A cysteine from the heme-binding motif sits at the heart of this site, with greasy side chains beside it and a cluster of positive charges close by. The target is cytochrome c, a small heme protein that carries electrons. The patch in question joins helix surfaces, rich in lysine, arginine, methionine, leucine, valine and isoleucine, to a loop containing prolines, alanines and a methionine.

Target sequence: MKLTQKKSIPIMLTFLMTLLALQVTRAQTQWEAPASADNLNNPLKNDATAAESGKRTFRMLCVICHGAKGKGDGMGGAGLTPKPTDLTSTEVQSQTDGALFWKLTNGKPPMASYETALPENKRWELINYIRTLNK

The binder is a 70-residue protein with two helices joined by an acidic loop.

Starting binder sequence: SAEELIERVKIEVQLAQRELLQEGEDHYEENGGEYEEDDEPSEKERKIIDKIFGLNMGFWKFAQEVRENQ

This is the structural model for those sequences.
């Protein structure tokens, strides 16, 4: 009788621990807009003044949590779970304007929905400003 | 009821967000339509920001406690 069970047990436990770690990691990063949001077209994409208007809105509503440079380091974000997203990151900047608009519209606690407080044009202006944070 | 409290807090956050946007536009006009990148909020703006933060964080903490106690 060979002792293959001892080898299988450590490998299985390592595999299960890895799977559990992956599940926890997925849960912490799983704020994804539906694929249909990618079909939303930013009507202000070519408006050269939209980002400046978005900067004003961003300073009032977003900076406390996302920080003045959008890095997710605002004082109001301390202790939040999940932490405020780094808006300068490739993870954010690679999303479509429609996906970002969907996220502003719907929110996900602790981030509030802006559907009621911000008219659609104000939400698009924010997206234009957020694009400037890629620098 | 808990549902009524939740809805009332959402309304109060909405009203405070609109008030802050109006105050931010007033601040922009007083500065002649110019912002510096690191401009600080006015005292009026700061008070509204603190109100929004307190309402939103209080609501989030309350909602977590309700779930944990049920």
């Amino acid at each position: 009788m060979k002792l293959t069970q001892k080898k299988s047990i450590p490998i299985m436990l390592t595999f299960l621990m890895t799977l559990l770690a992956l599940q926890v990691t997925r849960a912490q990063t799983q704020w994804e807009a539906p694929a249909s949001a990618d079909n939303l077209n930013n009507p202000l994409k070519n408006d050269a003044t939209a980002a400046e208007s978005g900067k004003r809105t961003f300073r009032m509503l977003c900076v406390i949590c996302h920080g003045a440079k959008g890095k997710g380091d605002g004082m109001g974000g301390a202790g939040l779970t999940p932490k405020p997203t780094d808006l300068t990151s490739t993870e954010v900047q690679s999303q479509t304007d429609g996906a970002l608009f969907w996220k502003l519209t719907n929110g996900k606690p602790p981030m509030a929905s802006y559907e009621t407080a911000l008219p659609e044009n104000k939400r698009w202006e924010l997206i234009n400003y957020i694009r400037t944070l890629n620098k | 009821s808990a549902e009524e409290l939740i809805e009332r807090v959402k309304i109060e956050v909405q009203l405070a967000q609109r008030e802050l946007l109006q105050e931010g536009e007033d601040h922009y006009e007083e500065n002649g339509g110019e912002y510096e990148e690191d401009d600080e909020p006015s005292e009026k703006e700061r008070k509204i920001i603190d109100k929004i933060f307190g309402l939103n964080m209080g609501f989030w903490k309350f909602a977590q406690e309700v779930r944990e106690n049920q």

Both the structures and the effects on binding are calculated from models, and no experiment has yet tested them. Each trial mutates the best design so far, called the parent sequence. A set of mutations computed to be favorable is kept and makes a new parent; any other set is dropped.

What happens with arginine in place of Gln17 on the binder's first helix, and glutamine in place of Asn56 and methionine in place of Trp60 on its second? The model finds no reliable placement for the starting binder, so what these residues touch is unknown. The trio is computed to be unfavorable, and the parent sequence stays as it is. The mutated binder has no dependable placement either, so there are no contacts to explain the result.

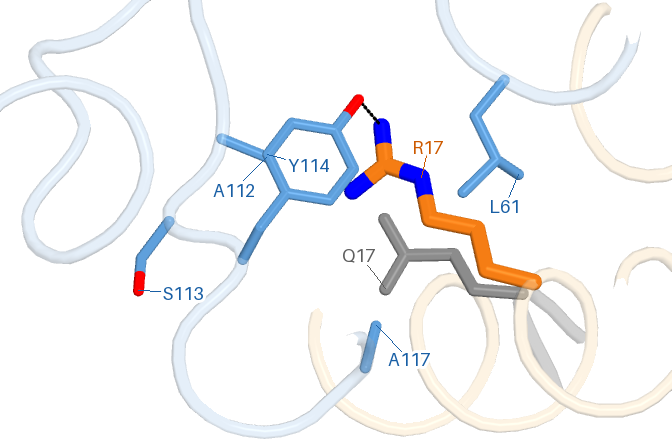
Arginine in place of the binder's Gln17, near the target's Leu61, Ala112, Ser113, Tyr114 and Ala117; old side chain gray, new one orange, target residues blue. Each close-up shows one of several predicted models, with close polar atoms joined by dashes; the description keeps to bonds found in a majority of the models.

Can the binder take phenylalanine in place of Leu20 on helix 1, with arginine in place of Tyr35 and glutamate in place of Asp38 in the loop? The old contacts are again unknown. This set is computed to be unfavorable and is dropped. Its placement is also uncertain, but charge offers a possible reason: the target's patch already holds Lys55, Arg56 and Arg59, and an added arginine on the binder may be repelled by them.

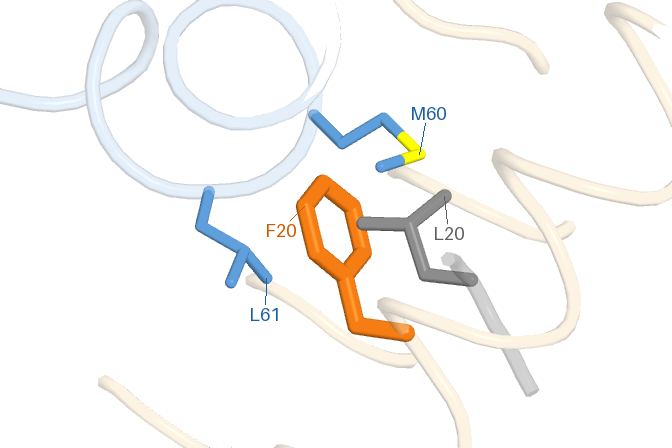
Phenylalanine in place of the binder's Leu20, with the target's Met60 and Leu61.

What if the loop receives leucine in place of Tyr35 and proline in place of Glu36, while helix 2 receives leucine in place of Trp60? No earlier contacts can be read for any of the three. Together they are computed to be favorable, and all three carry forward. A dependable placement now appears: Leu35 rests on the target's Lys55 and Arg56, Pro36 on its Arg59, and Leu60 on its Pro110. Greasy side chains probably suit these spots because lysine and arginine have long carbon stretches below their charges, though the trial cannot say which mutation matters most.

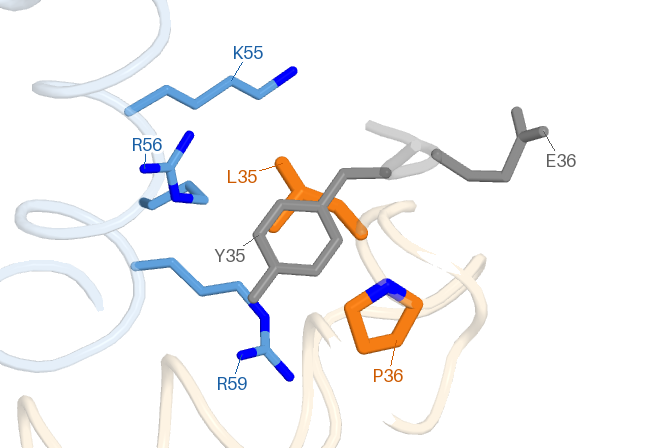
Leucine in place of Tyr35 and proline in place of Glu36 on the binder, beside the target's Lys55, Arg56 and Arg59.

How does the new parent sequence respond to tyrosine in place of Glu25 and asparagine in place of His27 on helix 1, plus threonine in place of Phe53 on helix 2? Glu25 forms a salt bridge with the target's Arg56, His27 only grazes Arg59, and Phe53 lies against Gly76. The combination is computed to be unfavorable, so the parent is unchanged. The placement is no longer dependable. A likely factor is the lost negative charge opposite Arg56, but the smaller, more polar threonine is not ruled out.

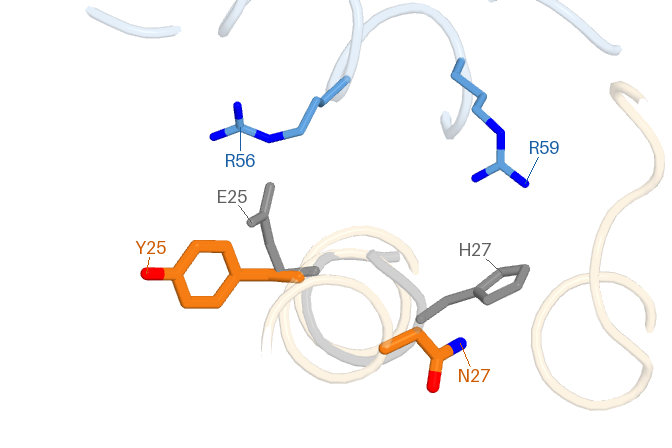
Tyrosine in place of Glu25 and asparagine in place of His27, laid onto the earlier design's pose, with the target's Arg56 and Arg59.

Do two larger side chains on helix 2 help: tyrosine in place of Ile49 and glutamine in place of Asn56? Ile49 packs against the target's Ile64, while Asn56 has no steady partner. The pair is computed to be favorable, and both mutations are kept. Tyr49 still meets Ile64 and adds Cys65 and Gly76. Gln56 settles against Pro110 and Ala112, and its side chain hydrogen-bonds to the backbone of Met111. The binder also shifts: Leu21 and Glu25 gain contact with Met60, while Arg18 loses its contacts with Thr116 and Ala117. The extra reach of the two side chains probably contributes, but their shares cannot be separated.

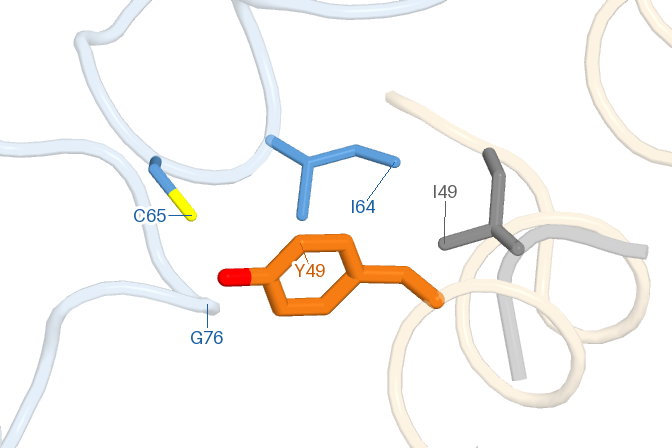
Tyrosine in place of the binder's Ile49, with the target's Ile64, Cys65 and Gly76.

Is the parent sequence better with aspartate in place of Glu37 in the loop and isoleucine in place of Tyr49? Glu37 makes a salt bridge with the target's Lys55, and Tyr49 covers Ile64, Cys65 and Gly76. This pair is computed to be unfavorable and is not kept. Asp37 finds no steady partner, Ile49 touches only Ile64, and the binder shifts again, with Leu21 and Glu25 leaving Met60. Aspartate keeps the charge but is shorter, which may be why the link to Lys55 is lost.

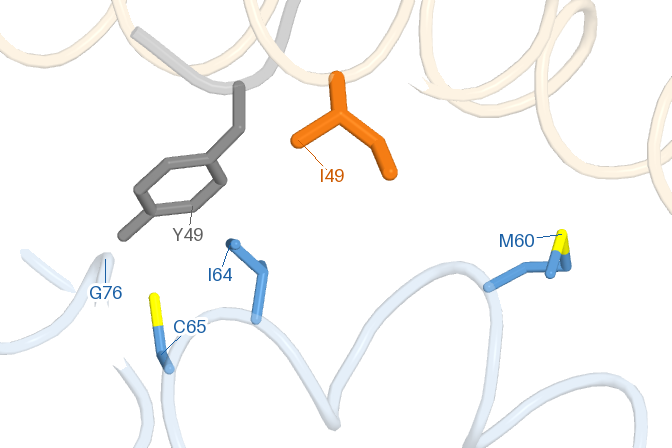
Isoleucine in place of the binder's Tyr49, with the target's Met60, Ile64, Cys65 and Gly76.

What follows from tryptophan in place of Tyr28 on helix 1, with isoleucine in place of Arg46 and lysine in place of Gln56 on helix 2? Tyr28 packs on the target's Arg56 and Arg59, Arg46 lies along Met75, and Gln56 holds the loop at Pro110, Met111 and Ala112. The trio is computed to be strongly unfavorable, and the parent sequence stands. With three contacting residues changed at once and no trustworthy placement afterward, the cause stays open.

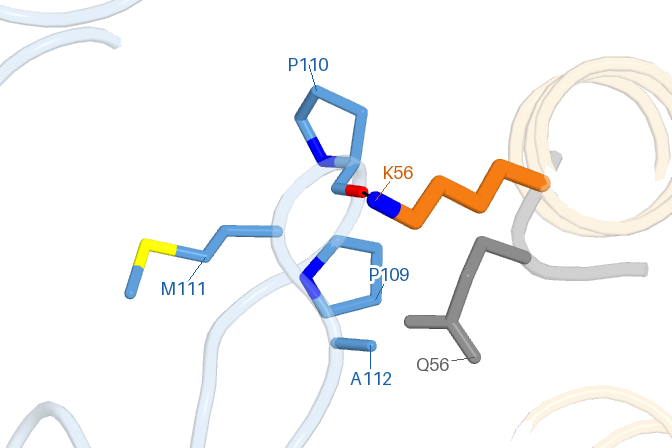
Lysine in place of the binder's Gln56, with the target's Pro109, Pro110, Met111 and Ala112.

Can the binder go most of the way back to its start, with tyrosine in place of Leu35, glutamate in place of Pro36, isoleucine in place of Tyr49 and asparagine in place of Gln56? Leu35 now packs on the target's Arg59 and Pro36 has no steady partner; Tyr49 and Gln56 keep the contacts already described. The set is computed to be strongly unfavorable and is rejected. Only Leu60 still differs from the starting binder, and the dependable placement is gone. Leu60 alone therefore does not seem enough to hold the predicted interface together.

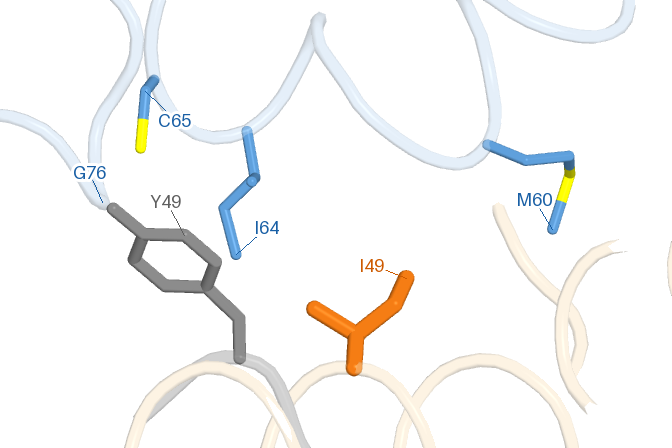
Isoleucine in place of the binder's Tyr49, one of four mutations, with the target's Met60, Ile64, Cys65 and Gly76.

How much do two glutamates matter? This trial puts valine in place of Glu25 and glutamine in place of Glu45, along with serine in place of Gly24 and isoleucine in place of Leu35. On the target, Glu25 pairs with Arg56 and also touches Met60, Glu45 pairs with Arg59, Leu35 packs on Arg59, and Gly24 just brushes Met60. The result is computed to be strongly unfavorable, so nothing carries over. No reliable contacts remain. Removing two negative charges that face arginines is a plausible reason, though the other two mutations may add to it.

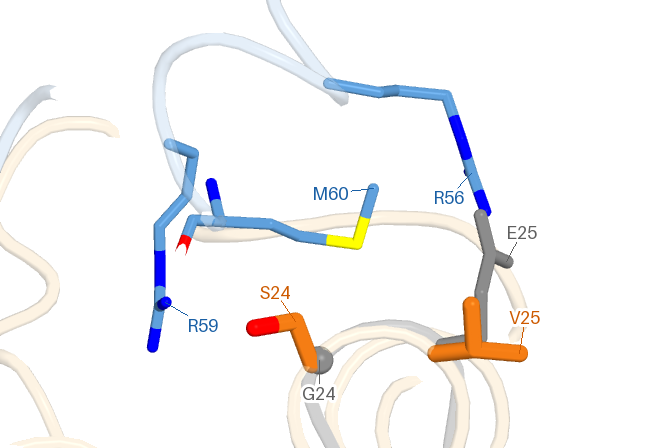
Valine in place of Glu25 and serine in place of Gly24, laid onto the earlier design's pose, with the target's Arg56, Arg59 and Met60.

What if only acidic positions change, with arginine in place of Glu37 and histidine in place of Glu45? In the parent sequence these form salt bridges with the target's Lys55 and Arg59, respectively. The pair is computed to be strongly unfavorable, and both glutamates stay. The model loses its confident placement. Charge again offers a simple inference: arginine should repel Lys55, and histidine lacks glutamate's full negative charge.

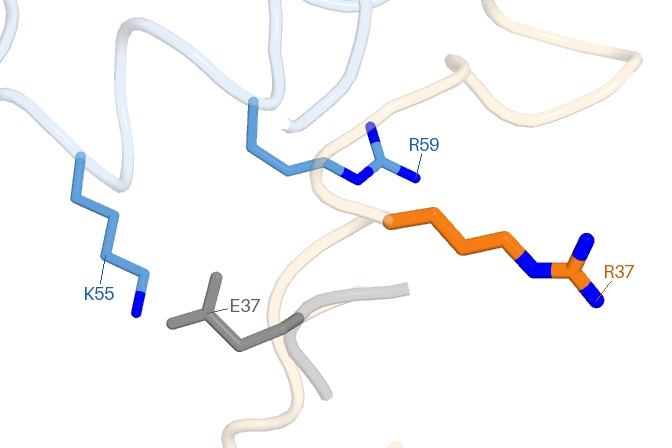
Arginine in place of the binder's Glu37, laid onto the earlier design's pose, with the target's Lys55 and Arg59.

Does helix 2 accept lysine in place of Arg46, isoleucine in place of Tyr49 and lysine in place of Met57? Arg46 packs on the target's Met75, Tyr49 on Ile64, Cys65 and Gly76, and Met57 makes slight contact with Pro110. The trio is computed to be strongly unfavorable, leaving the parent sequence in place. No new contacts can be trusted. Trading greasy methionine for a charged side chain beside a proline may hurt, but the trial does not isolate it.

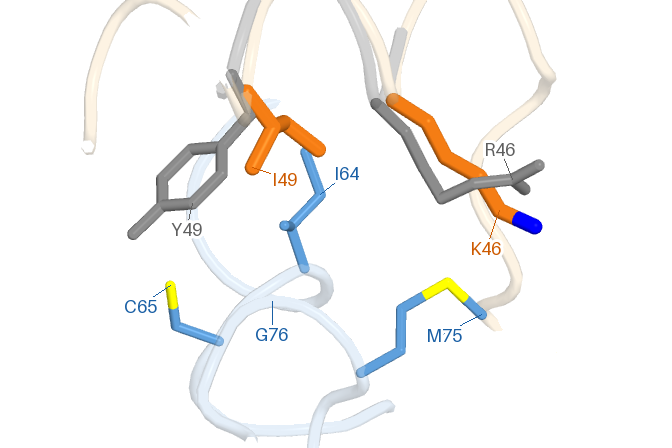
Isoleucine in place of Tyr49 and lysine in place of Arg46, laid onto the earlier design's pose, with the target's Ile64, Cys65, Met75 and Gly76.

Could an aromatic ring work in the loop instead of on the helix, with tyrosine in place of Leu35 and isoleucine in place of Tyr49? Leu35 rests on the target's Arg59, and Tyr49 spans Ile64, Cys65 and Gly76. The swap is computed to be unfavorable and goes no further. Tyr35 does reach both Arg56 and Arg59, but Ile49 keeps only Ile64. The binder shifts, gaining and losing several contacts elsewhere. The smaller side chain's narrower coverage at position 49 may outweigh the gain in the loop.

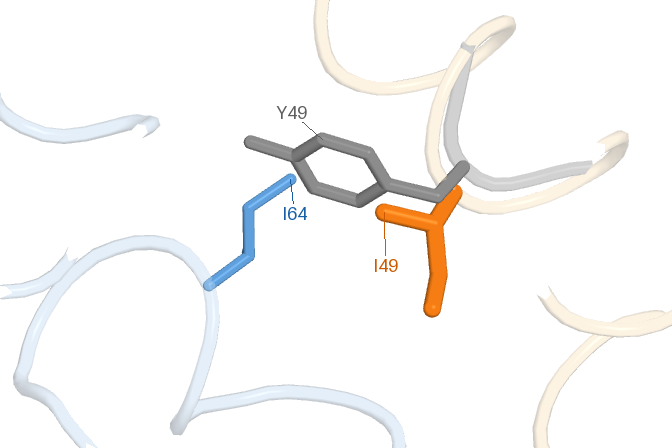
Isoleucine in place of the binder's Tyr49, with the old binder laid onto the new pose, beside the target's Ile64.

What do alanine in place of Gly33 in the loop and leucine in place of Gln56 on helix 2 do? Gly33 uses its backbone to hydrogen-bond with the target's Arg56; Gln56 packs on Pro110 and Ala112 and hydrogen-bonds to the backbone of Met111. The pair is computed to be unfavorable, and the parent sequence remains. Ala33 merely skims Arg56, and Leu35 loses its hold on Arg59. Leu56 keeps its packing but not the hydrogen bond, as expected of a side chain with no polar group.

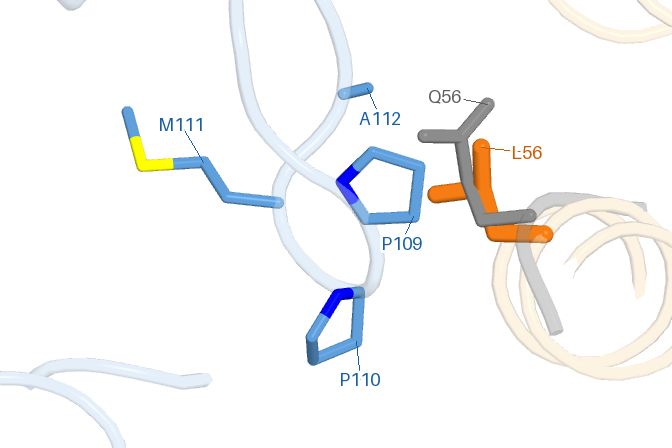
Leucine in place of the binder's Gln56, with the target's Pro109, Pro110, Met111 and Ala112.

Are shorter versions of the same chemistry good enough, with aspartate in place of Glu37 and asparagine in place of Gln56? Glu37 bridges to the target's Lys55, and Gln56 makes its usual contacts with Pro110, Met111 and Ala112. This pair is computed to be strongly unfavorable, so both longer side chains stay. The placement becomes unreliable. Each new residue keeps the old one's charge or polarity but is shorter, so lost reach is a reasonable guess.

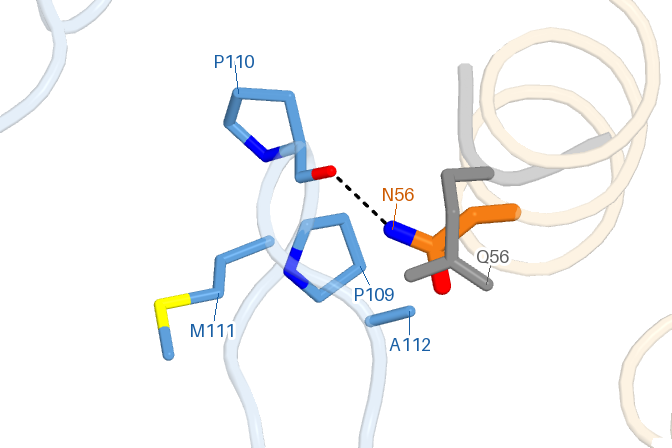
Asparagine in place of the binder's Gln56, with the target's Pro109, Pro110, Met111 and Ala112.

How does the interface take arginine in place of Glu25 on helix 1 and glutamine in place of Leu60 on helix 2? Glu25 pairs with the target's Arg56 and touches Met60, while Leu60 packs on Pro109. The two mutations are computed to be strongly unfavorable and are discarded. No dependable contacts survive. Arginine facing arginine should repel, which is the likelier trouble, although polar glutamine beside a proline may also cost something.

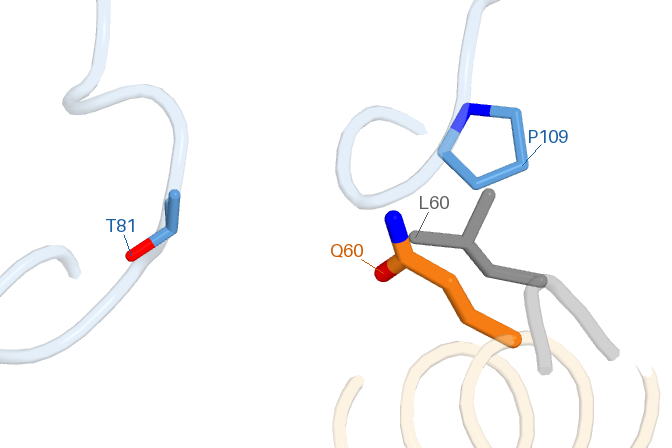
Glutamine in place of the binder's Leu60, with the target's Thr81 and Pro109.

What do four scattered mutations do: lysine in place of Glu19 on helix 1, aspartate in place of Glu37 and phenylalanine in place of Pro41 in the loop, and leucine in place of Asp50 on helix 2? Glu19 and Asp50 have no steady partners. Glu37 bridges to the target's Lys55, and Pro41 packs on Val63 and Ile64. The set is computed to be strongly favorable, and all four carry forward. Phe41 packs on Arg59 and Val63, the backbone of Asp37 hydrogen-bonds to Arg59, Leu50 skims Ile64, and Lys19 still touches nothing steadily. The binder shifts, and the side chain of Gln14 now hydrogen-bonds to the backbone of Ser113, Glu115 and Thr116. A broad aromatic ring suits both an arginine and a valine, so Phe41 probably helps, but the four are not separated.

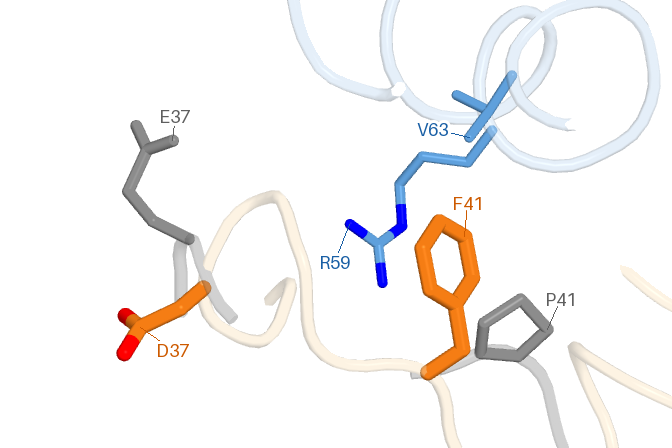
Phenylalanine in place of Pro41 and aspartate in place of Glu37, with the old binder laid onto the new pose, beside the target's Arg59 and Val63.

In this shifted arrangement, what comes of glutamate in place of Ala16 on helix 1 and isoleucine in place of Tyr49 on helix 2? Ala16 has no steady partner, and Tyr49 now packs on the target's Met60 and Ile64. The pair is computed to be favorable and enters the parent sequence. Ile49 keeps the same two neighbors, Glu16 touches nothing steadily, and Gln14 adds a hydrogen bond to the side chain of Ser113. These contacts explain little of the gain, but they show that isoleucine can cover what tyrosine covers here.

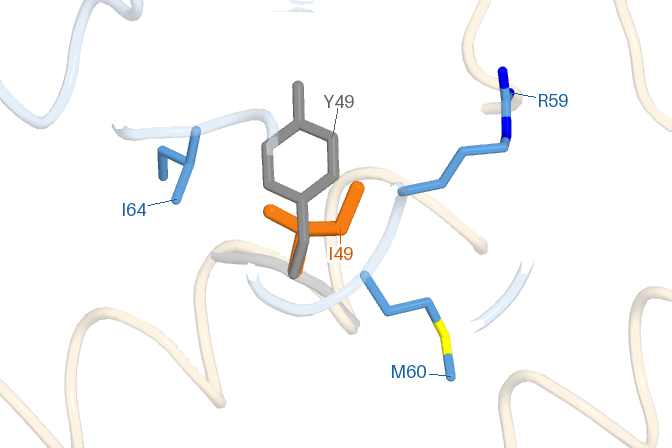
Isoleucine in place of the binder's Tyr49, with the target's Arg59, Met60 and Ile64.

Will other greasy side chains serve as well on helix 2, with leucine in place of Ile49 and methionine in place of Phe53? Ile49 packs on the target's Met60 and Ile64, and Phe53 on Ile64, Cys65 and Gly76. The pair is computed to be strongly unfavorable, and the parent sequence is kept. Leu49 loses Met60, although neighboring Ile48 picks it up, and Met53 keeps all of Phe53's partners. Losing the aromatic ring may matter, but the contacts do not account for so large a drop.

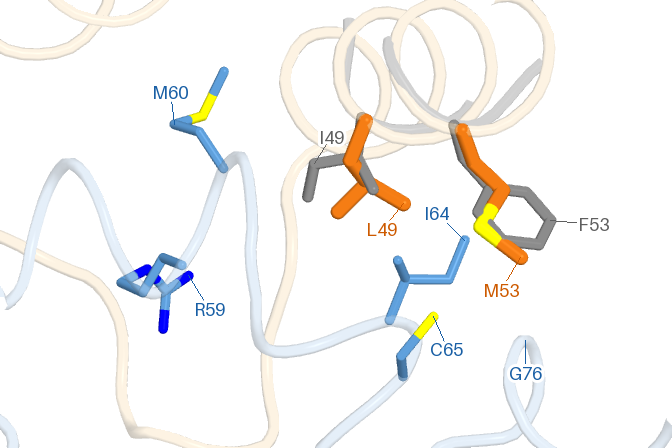
Methionine in place of Phe53 and leucine in place of Ile49 on the binder, with the target's Arg59, Met60, Ile64, Cys65 and Gly76.

The best design overall is therefore the parent sequence that carries Glu16 and Ile49. Relative to the starting binder, it is computed to be strongly favorable, with a confidently predicted interface.

Best binder sequence: SAEELIERVKIEVQLEQRKLLQEGEDHYEENGGELPDDDEFSEKERKIILKIFGLQMGFLKFAQEVRENQ

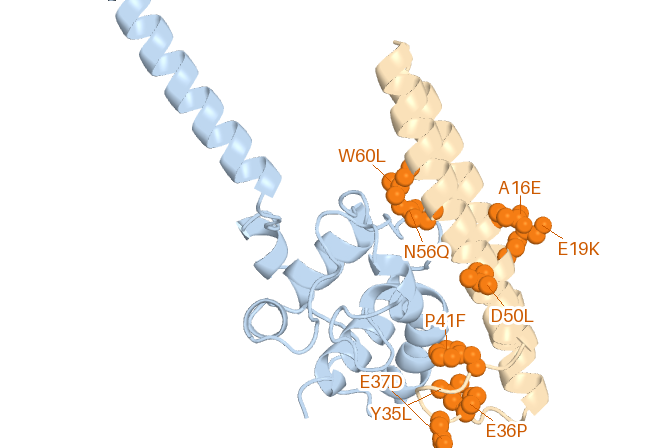
The whole complex, target pale blue and binder pale orange, with the side chains that differ from the starting binder shown as orange spheres.

What does this target want from a binder? The predictions favor negative charge facing its Lys55, Arg56, Arg59 and Lys69. Glu25, Glu29, Asp38 and Glu45 supply it in the best design. Every replacement tried at 25 or 45 is computed to be unfavorable, always alongside other mutations. Position 37 favors an acid, with glutamate or aspartate depending on the surroundings; arginine there belongs to an unfavorable pair.

In the loop, the predictions favor leucine at 35 and phenylalanine at 41, resting on the basic residues. On helix 2, they favor a greasy residue at 49, where isoleucine or tyrosine can serve depending on the binder's placement, phenylalanine at 53 against Ile64, Cys65 and Gly76, and leucine at 60 against the prolines. Glutamine suits position 56, where it packs and hydrogen-bonds at once; lysine, leucine and asparagine all appear there in unfavorable sets. On helix 1, Gln14 gathers hydrogen bonds along the loop from Ser113 to Ala117, though no trial mutates it.

The things to avoid are positive charge facing the basic cluster, shortened or purely greasy side chains at 56, and the assumption that one greasy residue can stand in for another. Since every trial combines mutations, these are leanings for each position, not proofs.